# Reshaping a nanobody against a Bacteroidota carrier protein

A leucine flanked by acidic side chains sits on one helix of the target, a carrier domain-containing protein from Bacteroidota.

Target sequence: MTKDEIKAEIKGVIEPYVMQKELLDNLSDEIQLIGDLKINSAHVVDIVLDIEEKYDITIDDESINKMNTIGEAIEVILEKMKKD

Starting nanobody: EVQLVESGGGLVQPGGSLRLSCAASGFTSDGPNIIHWVRRAPGKGEELVARIYVRRGRTYYADSVKGRFTISADISKNTAYLQMNSLRVEDTAVYYCARLGFDEIDDRLYVYLDHWGQGTLVTVSS

Co-folded model of the target and the binder:
């Protein structure tokens, strides 16, 4: 899958957790899940679990710490999918 | 204050079974409660054995234990379990249960194992 395809899919995964939907109108790689999208920090872990299920991958604790922006999340997903 | 106490370790022959328990206190009903079983064999680093997302029931296992170990939780007793079957000499280690903690600093999430039990020794030997 391409980075653009994964970004589009991630938008759908995070949307239920974003209170102000207009924040999703222009997702660049630098957009922060908590700081920019205002996602509750407890829900970031739920997003990680939703991603694990969607792509059938395992995201370890160390990788969760590297998933604070859209771009970071895409890179972790790509890394974990390479073995498949 | 969160406290974790492991029990159930001991000496067992190869092919045998043991069940480890992790009694916990201080779990919150609102947050994700994620319990890890981590083991440390002599002269080796820490290995994640299994992880359970208690409220959602999602589990993960290291490849080395898949099909042999089962992690579970009983929320009403605040206890997690590790059922270890078909034990091998390579499973010999001190087994720790640990909770995944969460901090938010400068709008970034940081996760780490913030509470650990004191460990229970599992020895698999003829």

Structures and outcomes here are computed, not measured, and may be mistaken. Numbering is sequential along each chain, without an antibody scheme.

The binder's CDR2 loop covers that leucine, target Leu49, while CDR3 reaches across target Val44 and Val45. Each step alters the current lead, initially the starting nanobody. Changed residues always belong to the binder, and the residues they contact belong to the target.

## Step 1: R108L

Arg108 in CDR3 rests against Asn68 and forms a salt bridge with Glu72. What happens with leucine here?

Result: The change is predicted to be harmless, but is not adopted. Leucine keeps the Asn68 contact, suggesting that the salt bridge is dispensable.

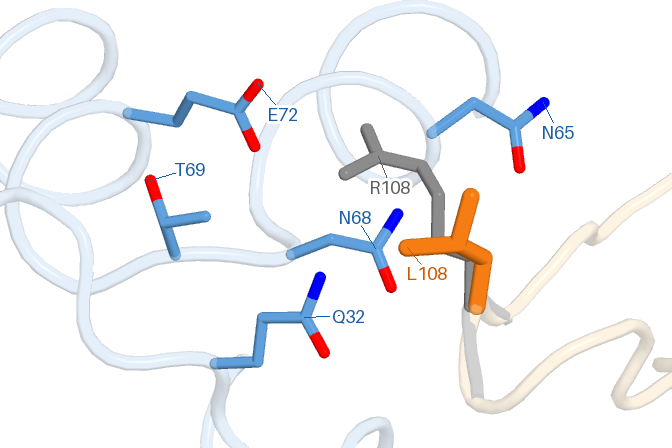
R108L near target Asn68 and Glu72, with the old side chain gray, the new one orange and target residues blue. Here and below, any dashes link polar atoms that lie close in one sampled model; the description keeps to bonds found in a majority of the models.

## Step 2: L100I and L109Y

In CDR3, Leu100 touches Asp61, while Leu109 touches Val44 and hydrogen-bonds through its backbone to Asn68. How do isoleucine and tyrosine fare?

Result: The pair is predicted to be harmful and is dropped. Tyr109 adds contacts, including hydrogen bonds to the Ile64 and Met67 backbones, but binder Ile100 and Val111 loosen from Asp61. Those losses may outweigh the gains.

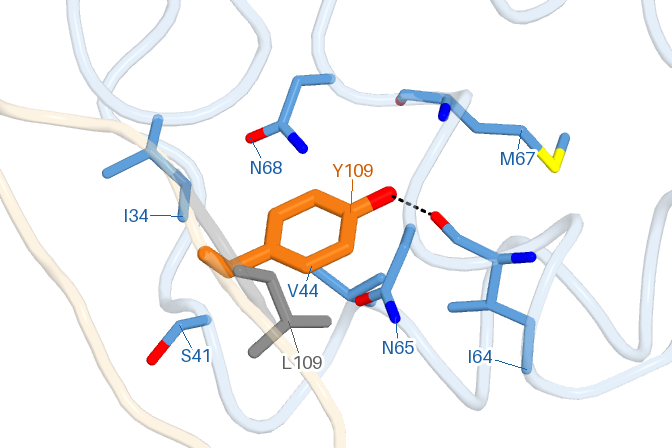
L109Y among target Val44, Ile64, Met67 and Asn68.

## Step 3: Y53N, D107P and R108Y

Tyr53 in CDR2 lies against Leu49. In CDR3, Asp107 meets Gly35, and Arg108 meets Asn68 and Glu72. What if all three change?

Result: Predicted to be very harmful, the set is discarded. The binder cannot be placed reliably, so contacts offer no explanation.

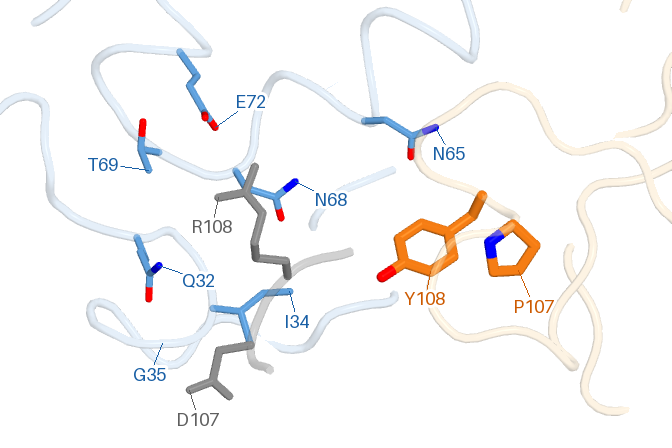
R108Y and D107P, overlaid on the earlier pose, near target Gly35, Asn68 and Glu72.

## Step 4: D107L

Asp107 lies against Gly35. How does a nonpolar side chain compare?

Result: Leucine is predicted to be harmless, and the current lead stands. It touches target Ile34 as well as Gly35, apparently to little effect.

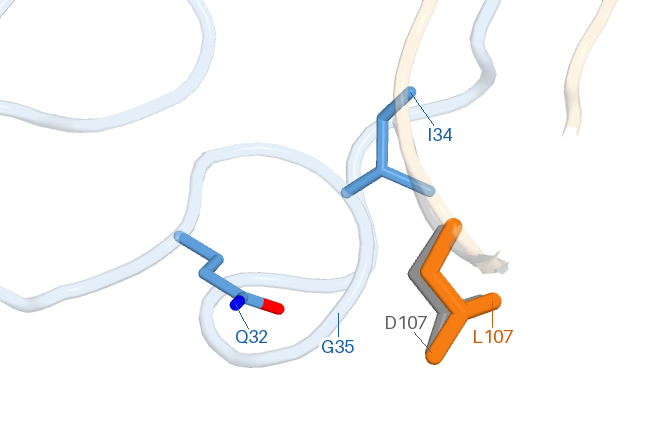
D107L beside target Gln32, Ile34 and Gly35.

## Step 5: F102I and D103Y

In CDR3, Phe102 covers Val45, and Asp103 has no lasting contact. What do isoleucine and tyrosine do?

Result: Together they are predicted to be helpful, and both enter the current lead. Ile102 still covers Val45, while Tyr103 finds no steady partner. A smaller branched group may fit the helix better, or removing a negative charge may suit this acidic target; the two effects are not separated.

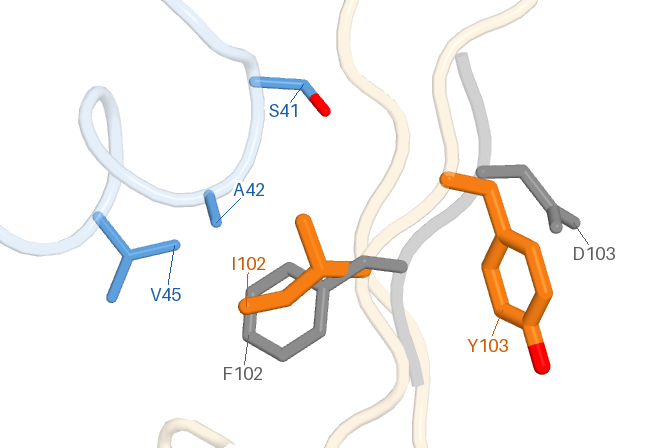
F102I and D103Y near target Ser41, Ala42 and Val45.

## Step 6: Y53V, E104D and Y110R

Tyr53 touches Leu49 and now hydrogen-bonds to Asp46. In CDR3, Glu104 meets target Ile34 and Ser41, and Tyr110 grazes Asn65. What follows from two shorter side chains and an arginine?

Result: All three are carried forward, as the combination is predicted to be helpful. Val53 keeps Leu49, Asp104 keeps Ile34, and Arg110 still grazes Asn65. Binder Pro32 gains contact with Val45 and Leu49, and Asp107 with Ile34. Perhaps the smaller valine lets CDR1 settle closer, though no single change can be credited.

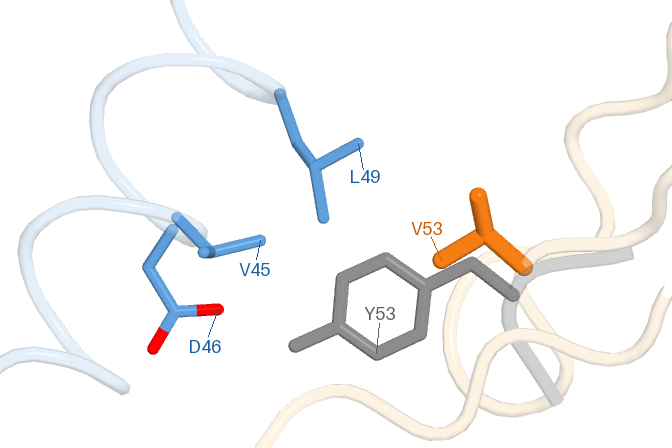
Y53V beside target Val45, Asp46 and Leu49.

## Step 7: R58K and D107P

Arg58 in CDR2 forms salt bridges with Glu52 and Asp56 and hydrogen-bonds to the Ile57 backbone. Asp107 touches Ile34 and Gly35. How do lysine and proline compare?

Result: The pair is predicted to be very harmful and is rejected. Lys58 only brushes Leu49 and Glu52, and Pro107 shifts to Gln32. Lysine keeps the charge but lacks arginine's broad hydrogen-bonding group, which may matter; proline may also distort CDR3.

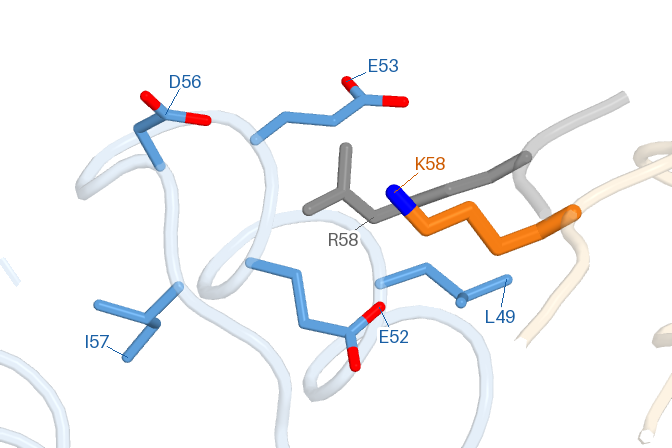
R58K near target Glu52, Asp56 and Ile57.

## Step 8: G31E, R56T and L100F

Gly31 in CDR1 grazes Ala42, and Leu100 touches Asp61. Arg56 in CDR2 lies across Leu49 and pairs with Asp46, Asp50 and Glu53. What does replacing them do?

Result: These changes are predicted to be very harmful and are left behind. Glu31 has no steady partner, Phe100 adds Ile64, and Thr56 touches only Glu53. Losing arginine's salt bridges is a likely contributor.

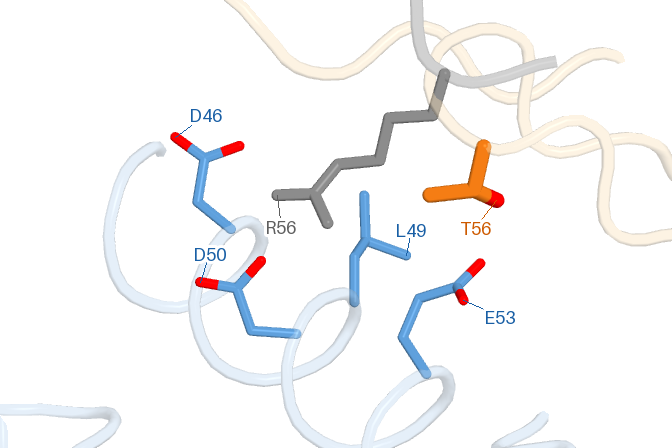
R56T facing target Asp46, Leu49, Asp50 and Glu53.

## Step 9: D107E

Asp107 sits against target Ile34 and Gly35. Does a longer acid make a difference?

Result: The extra length is predicted to be harmless, and the current lead stays. Glu107 touches only Gly35, and binder Arg108 loses its Glu72 salt bridge, which again seems expendable.

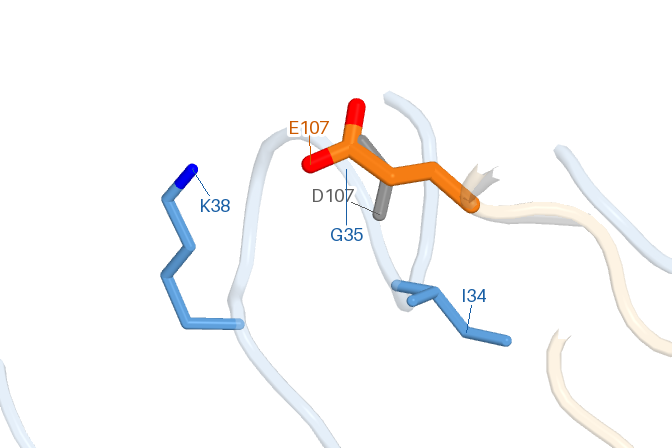
D107E near target Ile34, Gly35 and Lys38.

## Step 10: R110G

Arg110 makes only glancing contact with Asn65. What happens without its side chain?

Result: Glycine is predicted to be harmful, so arginine remains. The glancing contact persists, and the Arg108 salt bridge disappears, a loss tolerated earlier. Contacts therefore explain little; glycine may loosen the loop or remove useful positive charge.

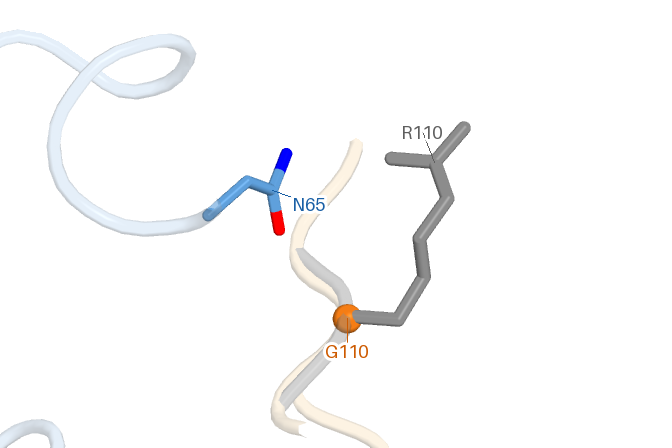
R110G beside target Asn65.

## Step 11: I102L, D104Y and D107Y

Ile102 touches Ser41 and Val45. Both aspartates meet target Ile34, and Asp107 also meets Gly35. How do leucine and two tyrosines fare?

Result: The trio is predicted to be very harmful and is set aside. Tyr104 gains a hydrogen bond to the Gly35 backbone, but Leu102 loses Ser41, Tyr107 makes only faint contact, and binder Pro32 leaves Ala42 and Leu49. The bulky rings may shift the binder's seating.

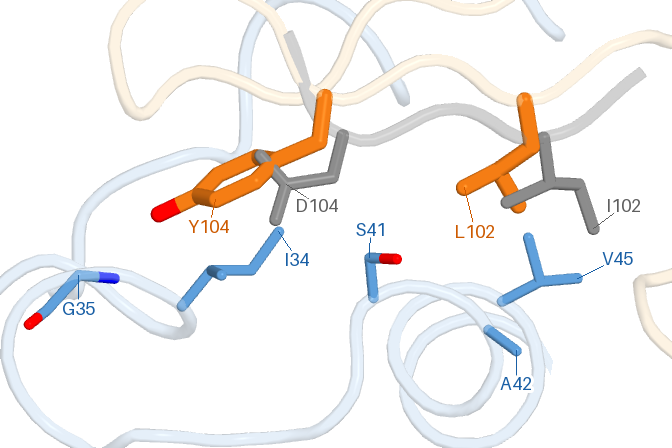
I102L and D104Y near target Ile34, Gly35, Ser41 and Val45.

## Step 12: R51D and D107V

Arg51 in CDR2 pairs with Glu52 and hydrogen-bonds to the Ile59 backbone; Asp107 touches Ile34 and Gly35. What do aspartate and valine bring?

Result: Neither is kept, since the pair is predicted to be very harmful. No dependable binding arrangement emerges. Repulsion between Asp51 and target Glu52 is plausible, although valine is not tested alone.

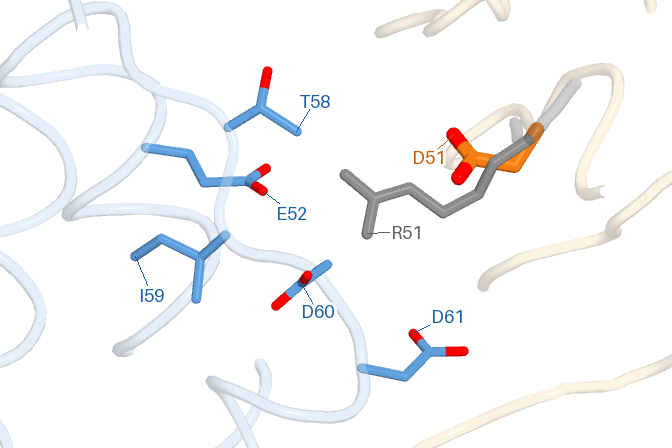
R51D, overlaid on the earlier pose, near target Glu52, Ile59 and Asp61.

## Step 13: R55E

Arg55 in CDR2 has no steady target contact. What does reversing its charge do?

Result: The reversal is predicted to be helpful and joins the current lead. Glu55 also lacks a partner, while binder Pro32 gains Asp46 and Leu109 loses Ile64. These shifts do not clearly explain the gain.

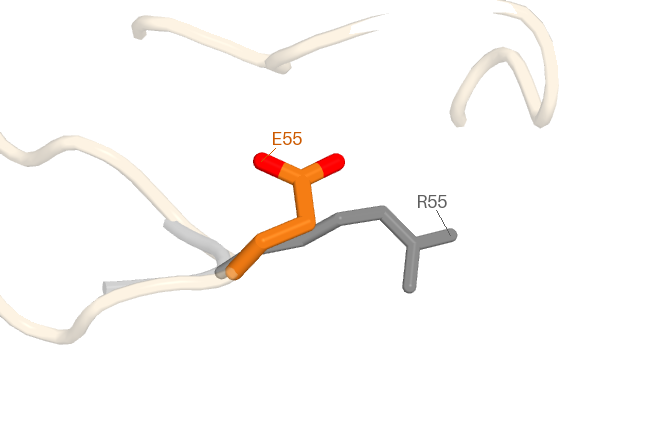
R55E, with no target residue close enough to be drawn.

## Step 14: R56G, R58T and L109G

Arg56 pairs with Asp46, Asp50 and Glu53, and Arg58 with Glu52. Leu109 nestles against Ser41, Val44 and Val45. What if all three shrink?

Result: Shrinking them is predicted to be very harmful, and the current lead is unchanged. The binder's placement becomes uncertain, perhaps because charge pairing and nonpolar packing are removed together.

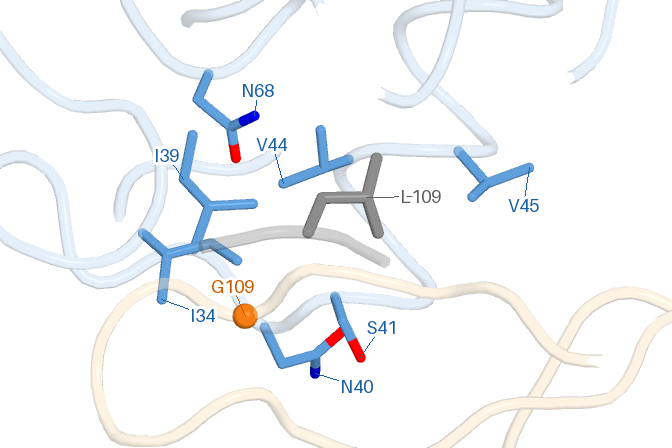
L109G, overlaid on the earlier pose, near target Ser41, Val44 and Val45.

## Step 15: R110S and V111Y

Arg110 grazes Asn65. Its CDR3 neighbor Val111 touches Asp61 and Ile64 and hydrogen-bonds through its backbone to Asn65. How do serine and tyrosine compare?

Result: Predicted to be very harmful, both are dropped. Ser110 still grazes Asn65, and Tyr111 keeps the backbone bond but leaves Asp61. Binder Ile102 loses Ser41, and Leu109 loses Val45. The ring may displace CDR3, and the lost charge may contribute.

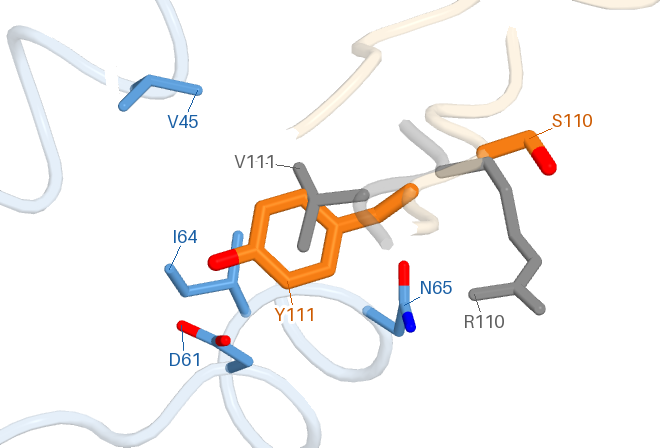
V111Y and R110S near target Asp61, Ile64 and Asn65.

## Step 16: I34L and R58G

The binder's own Ile34, in CDR1, touches Leu49. Arg58 engages Glu52, Glu53 and the Ile57 backbone. What happens with leucine and glycine?

Result: The pair is predicted to be harmful and is not retained. Leu34 merely brushes Val45, and Gly58 has no stable contact. Either loss could be responsible.

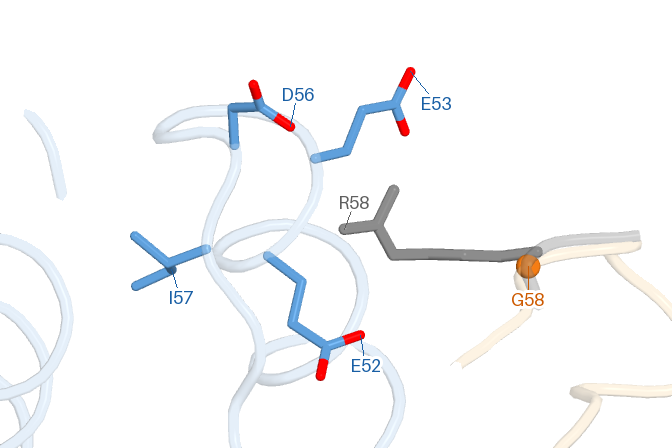
R58G near target Glu52, Glu53 and Ile57.

## Step 17: R56E, R58W and R108N

Arg56 and Arg58 pair with the acids around Leu49, while Arg108 meets Asn68 and Glu72. What does exchanging these arginines do?

Result: The exchange is predicted to be very harmful and is rejected. No trustworthy placement is found. Glu56 would face target acids, so repulsion is a reasonable guess, alongside the lost salt bridges.

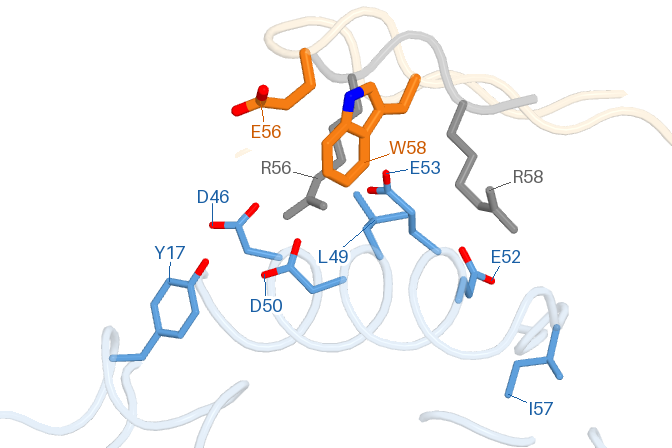
R58W and R56E, overlaid on the earlier pose, near target Asp46, Asp50, Glu52 and Glu53.

## The final design

The best design carries Y53V, R55E, F102I, D103Y, E104D and Y110R, and is predicted to be far better than the start.

Final sequence: EVQLVESGGGLVQPGGSLRLSCAASGFTSDGPNIIHWVRRAPGKGEELVARIVVERGRTYYADSVKGRFTISADISKNTAYLQMNSLRVEDTAVYYCARLGIYDIDDRLRVYLDHWGQGTLVTVSS

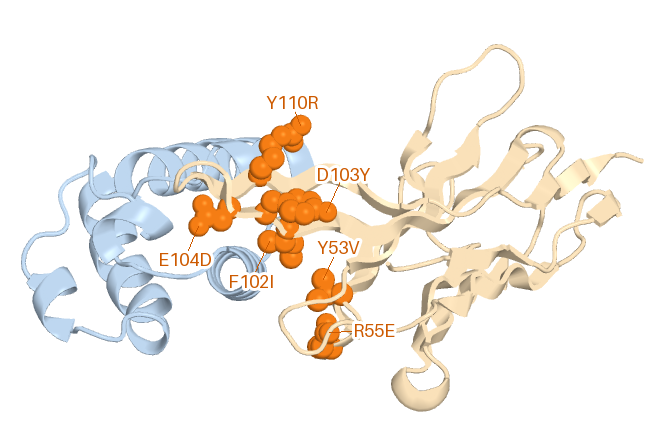
The final complex, with the target pale blue, the binder pale orange and side chains that differ from the start as orange spheres.

## What this target wants

The predictions favor arginines at binder positions 51, 56 and 58, facing target Asp46, Asp50, Glu52 and Glu53. Every variant replacing one fares worse, though always alongside other changes. Placement seems to matter more than total charge, since position 55 prefers glutamate to arginine.

They also favor compact nonpolar side chains: binder Pro32, Ile34 and Val53 around target Leu49, Ile102 and Leu109 over target Val45, and Leu100 and Val111 beside target Asp61. The backbone at binder positions 109 and 111 hydrogen-bonds to target Asn68 and Asn65.

Binder position 107 tolerates leucine or glutamate, and 108 tolerates leucine. The predictions argue against glycine at 110 and, less certainly because the changes come in groups, against acids at 51 or 56, proline at 107, and aromatic rings at 100, 104, 107, 109 or 111.